# Tuning a nanobody against MCM7

The target, an MCM7 factor from Neognathae (possibly a single domain): ITDTHTGEALRLLEASRDSLKGDPEPSNRCPRPSEAIFGLLRELGGRGRQLPLPHALQVLGARGFTPGQVRAALAEYQALDVLQVNHNHITFI

The starting nanobody: QVQLVESGGGLVQAGGSLRLSCAASGYGIILYAIGWFRQAPGKEREGVAAMDSLTDTTLYADSVKGRFTISRDKGKNTVYLQMDSLKPEDTATYYCAATRDFDGFHNYDHWGQGTQVTVSS

Backbone model:
Amino acid sequence: ITDTHTGEALRLLEASRDSLKGDPEPSNRCPRPSEAIFGLLRELGGRGRQLPLPHALQVLGARGFTPGQVRAALAEYQALDVLQVNHNHITFI
Amino acid sequence: QVQLVESGGGLVQAGGSLRLSCAASGYGIILYAIGWFRQAPGKEREGVAAMDSLTDTTLYADSVKGRFTISRDKGKNTVYLQMDSLKPEDTATYYCAATRDFDGFHNYDHWGQGTQVTVSS
């Protein structure tokens, strides 16, 4: 996981300058897959409370995250009460 | 934590059918793969069918392909195992199990209590 996390973080660093508007400098951090996934979910949801689950899955899959990685991230952040997932939506709290 | 409760077991004649239900409680059944397993007396527990709730990908043991169908109810926390053309060899306790780490029949860490299926000759 650590090695995979490091490689994905470097690729996400290049993409995050275009996708994560609040970060003007390169990050030397190696975000965990779950942190990278949550960041993208928050970006996709914008200021809205809900994000369609099929859309989120499509975007995350296109970015190279496996269904297992996505599941783990959603479970982690749901346990932290920052989002809830049902069959149709991710709801941000 | 997800909690799983099986139902639908019973006694059936060979060639008959049963449908097992696995009702889950709690948030996020969509975040789990659900598997059906069975264990006959004196045998090791074996995987029967599994489904990844995020992708709807299904997997079957060779011994049940074409006879058993796993499915879920859209918008509900229930997974089903339709068992057709039952044989005495299918007699076992059937368990529903869940994992967040879908890899075939491996890594299941949440288990129901089991329901008995008995197929008579």

Numbering is sequential along each chain. All structures and binding effects described here were computed, not measured.

The site combined a helical surface with a strand and adjoining loop. On the helices, binder L31 packed against target L74 and A75, reached V85 on the strand, and hydrogen-bonded through its backbone to R71. Binder D52 formed a salt bridge with that arginine, L54 lay against it and target L57, and T55 touched target P67. Toward the loop, binder I30 met target L53, V85 and H87, while Y27 rested on target Q84. Framework residues R72 and K76 hydrogen-bonded to target H87.

Each trial added mutations to the parent, the best design so far.

## CDR1 and its neighbours

In trial 1, Y27->P/D52->N/R100->Y seemed to hurt predicted binding, and no reliable complex emerged. Y27 had packed on target Q84, whereas R100 only grazed the target. Asparagine lacks the charge D52 offered target R71, a plausible cause, though the mutations were not separated.

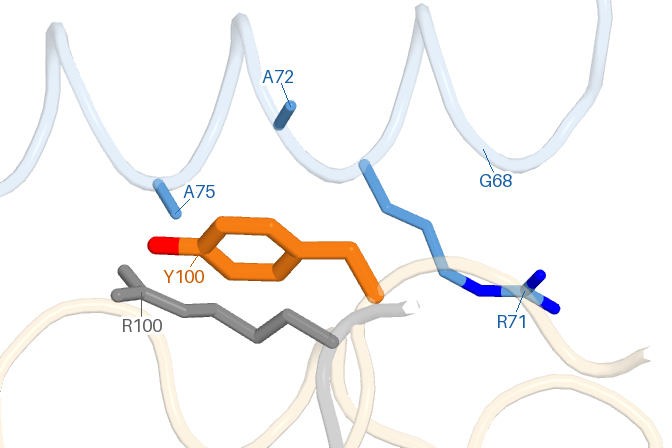
R100->Y near target R71 and A75, with the old side chain gray, the new one orange and target residues blue. Each close-up shows one of several predicted models, with close polar atoms joined by dashes; the text follows the consensus of the predictions, so the two can differ.

Trial 2 put G28->D/I30->S/S53->L in the binder, gave a likely better binder, and became the parent. S30 traded isoleucine's hydrophobic contacts for a hydrogen bond to the target H87 backbone, and both it and D28 packed on N86. Binder L53 made no steady contact. Elsewhere, binder L54 gained target L53 and K74 gained H87, while Y27 lost Q84. A small hydroxyl group may suit this exposed backbone, but the credit belongs to the set.

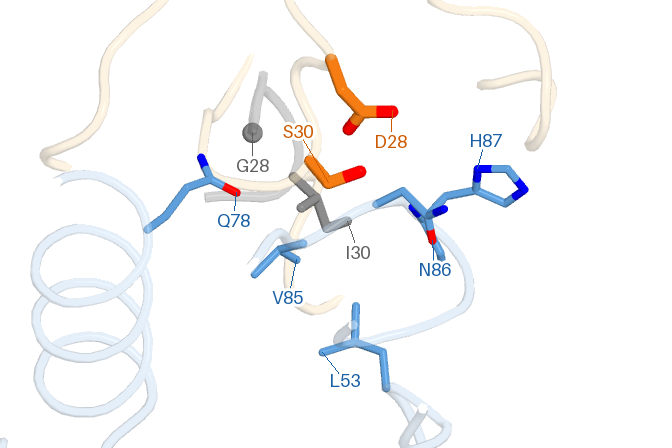
I30->S and G28->D beside target V85, N86 and H87.

For trial 3, D28->F/S30->N/L31->F, the predicted call was much weaker binding, with no convincing docked arrangement. All three residues had touched the target, and all grew larger. Crowding where L31 had fitted against target L74, A75 and V85 is one possibility.

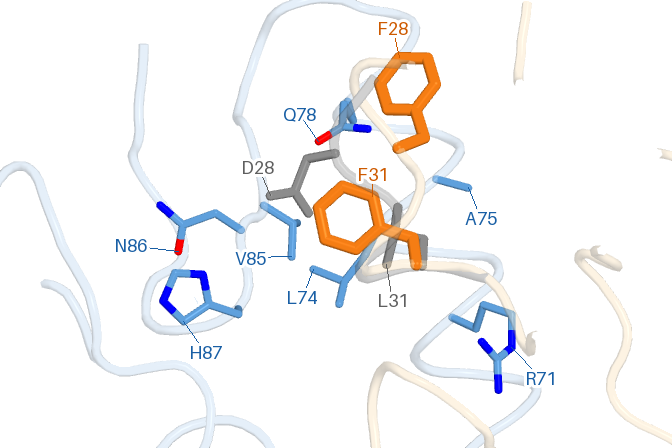
L31->F and D28->F overlaid on the parent's pose, near target L74, A75, V85 and N86.

## Around target R71

In trial 4, S30->R/Y32->F/D52->Q appeared to damage predicted binding badly, leaving the binder's position uncertain. Y32 had only brushed target R71. Replacing the serine that bonded to the target loop, and neutralising R71's salt-bridge partner, look like the greater disruptions.

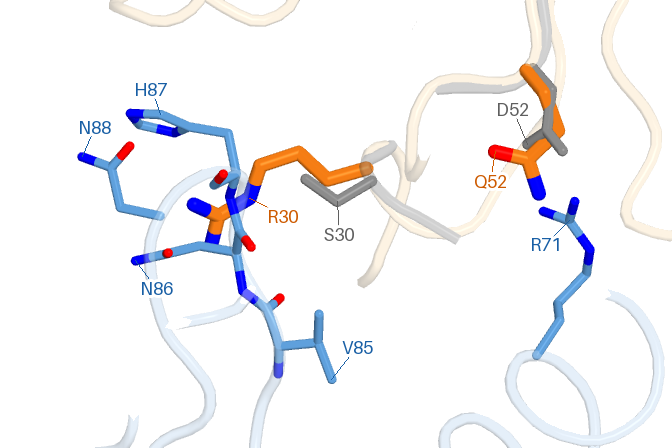
S30->R and D52->Q overlaid on the parent's pose, near target R71, N86 and H87.

With Y32->Q alone, trial 5 was predicted to be a far poorer binder than the parent and yielded no trustworthy complex. Tyrosine's marginal contact with target R71 does not explain this. Its ring may instead support the shape of CDR1.

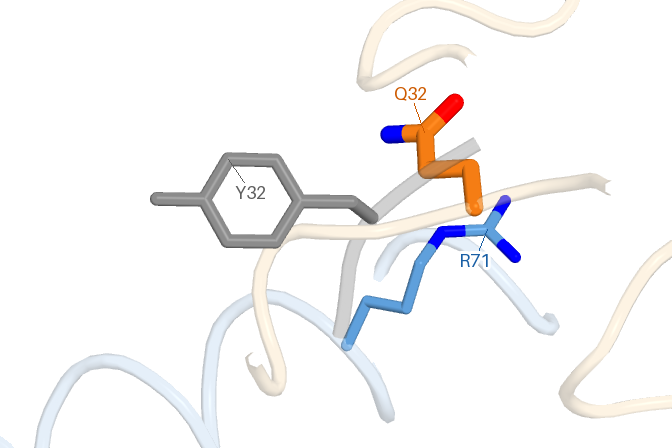
Y32->Q beside target R71.

Trial 6 examined L31->I/R100->N, and the prediction was reduced binding. I31 kept leucine's partners, including the backbone bond to target R71, and N100 remained peripheral. Only the packing of binder L54 on target L53 was lost. Isoleucine's different branching may have shifted the fit, but neither mutation was tested alone.

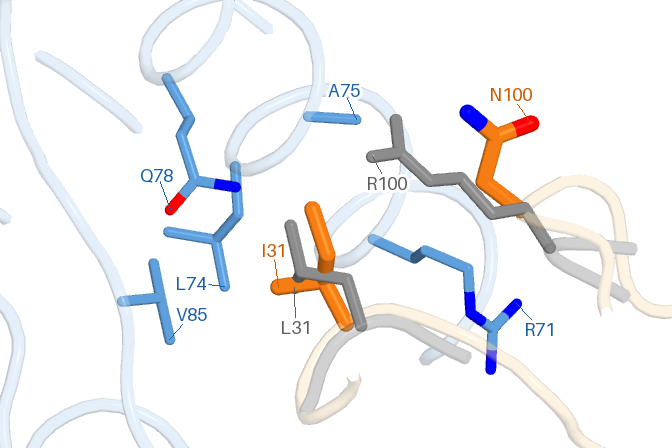
L31->I and R100->N near target R71, L74, A75 and V85.

In trial 7, S30->R/Y32->Q/L54->F seemed very harmful to modelled binding, and the binder could not be placed reliably. L54 had nestled against target L53, L57 and R71, where a rigid ring might fit poorly. However, Y32->Q was already damaging by itself, so this said little about phenylalanine.

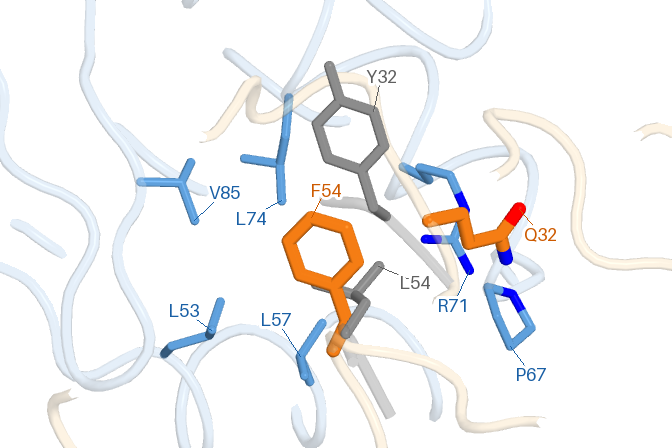
L54->F and Y32->Q overlaid on the parent's pose, near target L53, L57 and R71.

Trial 8, carrying L31->G/A33->W/D52->E, was expected to bind far less well than the parent and had no dependable docking. Glycine removed the side chain that covered target L74, A75 and V85. Tryptophan added bulk where A33 had skimmed R71, and glutamate lengthened the salt-bridging residue. Any of these could have contributed.

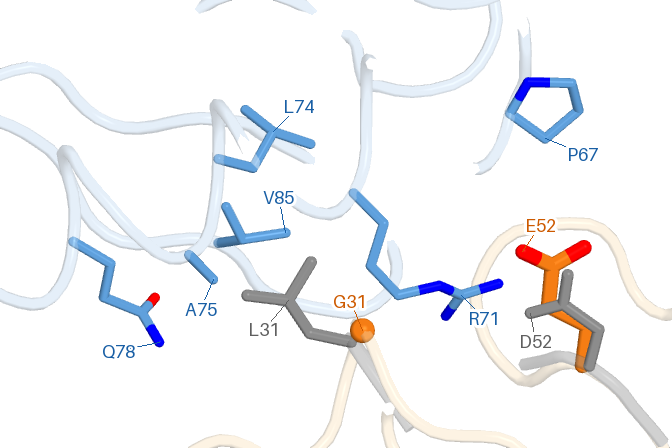
L31->G and D52->E overlaid on the parent's pose, near target R71, L74, A75 and V85.

Trial 9 isolated D52->E, and the computed verdict was weaker binding. E52 still touched target R71, but the salt bridge disappeared, as did the backbone bond from binder L31. New contacts from binder L54 to target V70 and L74 did not compensate. With the charge unchanged, the extra methylene probably spoiled the geometry around the arginine.

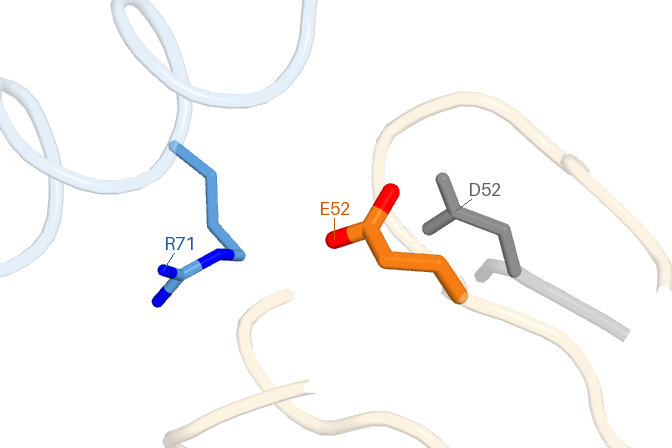
D52->E beside target R71.

## The hydrophobic patches on the helices

In trial 10, L54->Q looked severely detrimental to predicted binding, and no credible complex formed. Leucine had packed on target L53, L57 and R71. A polar amide is a poor partner for two leucines, which suggests that this position needs a nonpolar side chain.

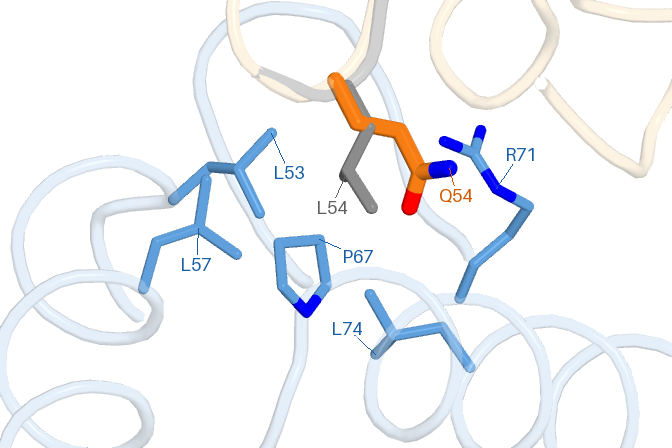
L54->Q overlaid on the parent's pose, near target L53, L57 and R71.

The S30->A/L31->Y binder of trial 11 was predicted to be much poorer than the parent, with its placement unresolved. Alanine removed the hydroxyl beside the target H87 backbone, while tyrosine brought a large ring to leucine's place against L74, A75 and V85. Either lost bonding or crowding could be responsible.

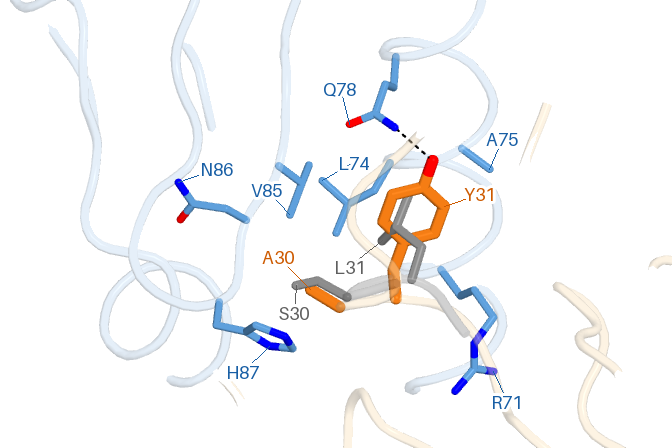
L31->Y and S30->A near target L74, A75, V85 and H87.

For L54->M, in trial 12, the prediction was enhanced binding, and this design became the parent. Where leucine had contacted target L53, L57 and R71, methionine packed on P67, V70 and R71. Its flexible, unbranched chain presumably settled better against the helix while staying nonpolar. As a lone mutation, it earned the credit.

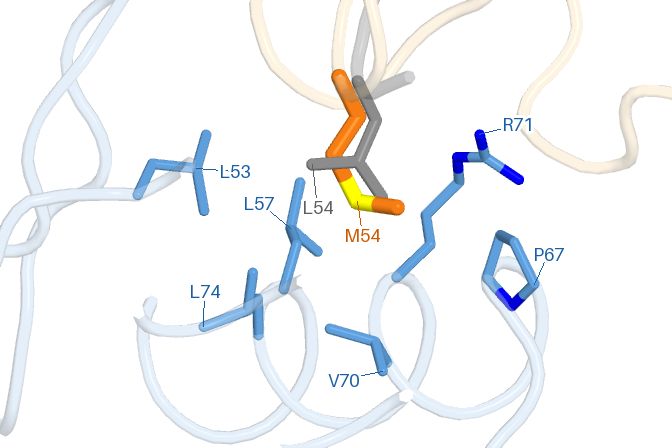
L54->M among target L53, L57, P67, V70 and R71.

## The rim and the core of the interface

In trial 13, D28->P/Y32->F/D56->G seemed to help predicted binding and was carried forward. None of the new residues touched the target steadily, and in the parent D28 had merely grazed target V85. Yet binder S30 gained a hydrogen bond to the V85 backbone, and R72 packed on target H87. The effect was probably indirect, through loop shape. Phenylalanine also preserved the ring at position 32, unlike glutamine in trial 5.

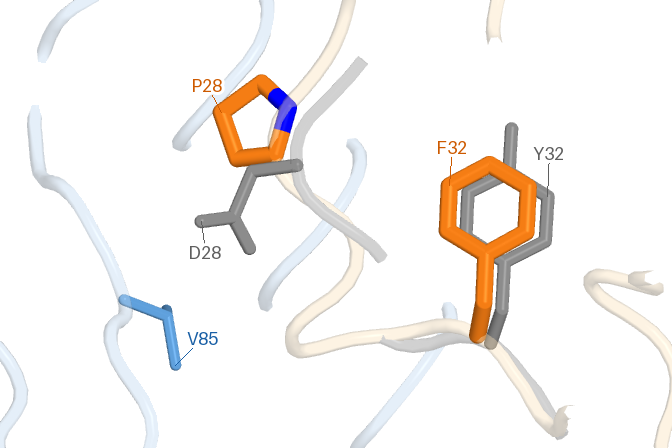
D28->P and Y32->F, with target V85.

Trial 14 placed R100->T/F102->W/D103->N in CDR3, and the result was predicted to be on par with the parent, which was retained. Positions 100 and 102 only brushed target R71 before and after, and 103 had no steady contact. Little change is consistent with a loop at the margin of the site.

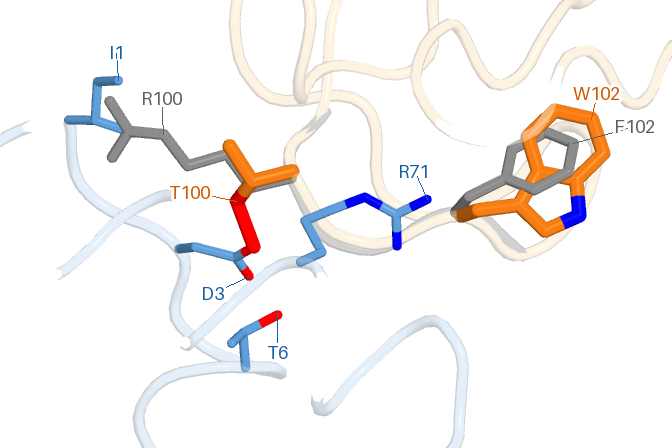
R100->T and F102->W, with the parent overlaid on the new pose, near target I1, D3, T6 and R71.

Trial 15 tested S30->I/M54->L/R100->S, and the model called for greatly reduced binding. I30 packed on target L53, V85, N86 and H87 but lacked serine's bond to the V85 backbone. L54 picked up target L53 and L74 while losing P67, which binder T55 now touched. Binder L31 lost V85, and S100 stayed marginal. Broader packing apparently could not replace the hydrogen bond and methionine's fit.

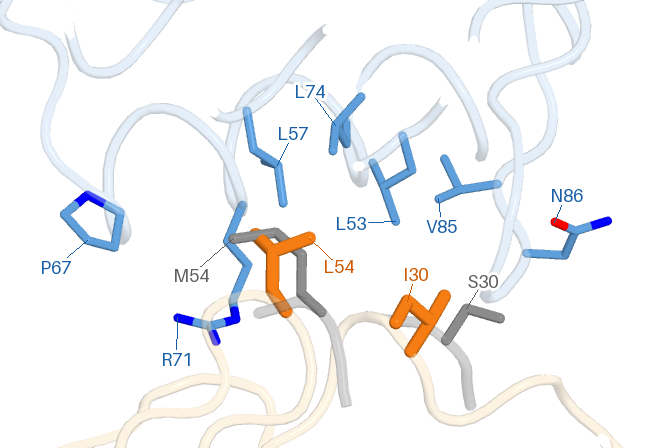
M54->L and S30->I near target L53, L57, P67, V85 and N86.

In trial 16, A33->G/F102->W appeared to improve computed binding, giving a new parent. Position 33 had no steady target contact in either form, and W102 skimmed target R71 as phenylalanine had. Contacts do not explain the gain. F102->W had also appeared in the neutral trial 14, but with different companions, so neither mutation could be singled out.

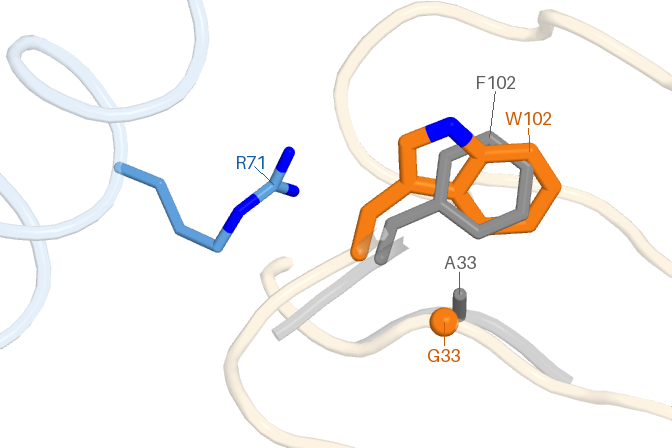
F102->W and A33->G, with target R71.

With S30->D/M54->Q, trial 17 was likely a far poorer binder than the parent and produced no reliable complex. Aspartate placed a charge where serine had bonded to the target V85 backbone. Glutamine put an amide where methionine had covered target L57, P67, V70 and R71, echoing trial 10.

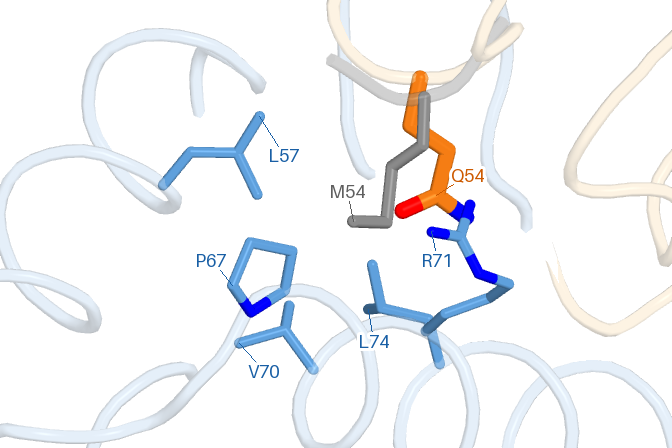
M54->Q overlaid on the parent's pose, near target L57, P67, V70 and R71.

For trial 18, Y27->S/M54->E/D101->T, the predicted call was a large loss of binding, with no settled position on the target. Y27 had only grazed target Q78, and D101 had no steady contact. The likeliest cause was a charge in methionine's largely hydrophobic patch, even with target R71 nearby.

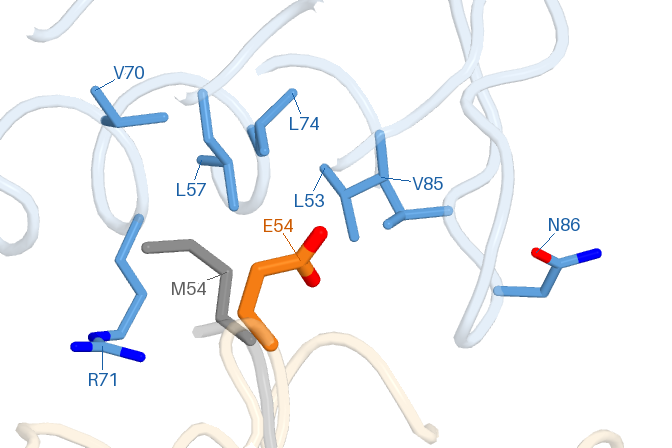
M54->E overlaid on the parent's pose, near target L57, V70, R71 and L74.

## The resulting complex

The best design came from trial 16: QVQLVESGGGLVQAGGSLRLSCAASGYPISLFGIGWFRQAPGKEREGVAAMDLMTGTTLYADSVKGRFTISRDKGKNTVYLQMDSLKPEDTATYYCAATRDWDGFHNYDHWGQGTQVTVSS

It differed from the start by G28->P/I30->S/Y32->F/A33->G/S53->L/L54->M/D56->G/F102->W. It was predicted to bind far better, with a confidently modelled interface.

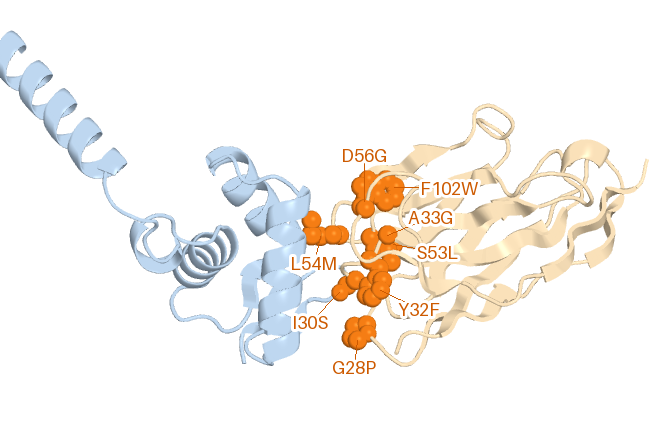
The final complex, with the target pale blue, the binder pale orange and side chains that differ from the start as orange spheres.

## What this target wants from a binder

The predictions favored an interface carried by binder positions 30, 31, 52 and 54. At 52 they preferred aspartate, salt-bridged to target R71, and even glutamate was a poorer match. At 54 they favored a flexible nonpolar chain against target L57, P67, V70 and R71, with methionine ahead of leucine.

Leucine at 31 covered target L74, A75 and V85 while its backbone bonded to R71. Serine at 30 bonded to the V85 backbone and packed on N86. Every variant replacing either residue fared worse, although all carried other mutations. Framework R72 and K74 completed the interface at target H87.

The predictions also favored keeping an aromatic ring at 32, despite its scant contact, while CDR3 positions 100, 102 and 103 tolerated some change. They argued against polar or charged residues at 54, a longer or neutral residue at 52 and, more tentatively, extra bulk at 30 or 31.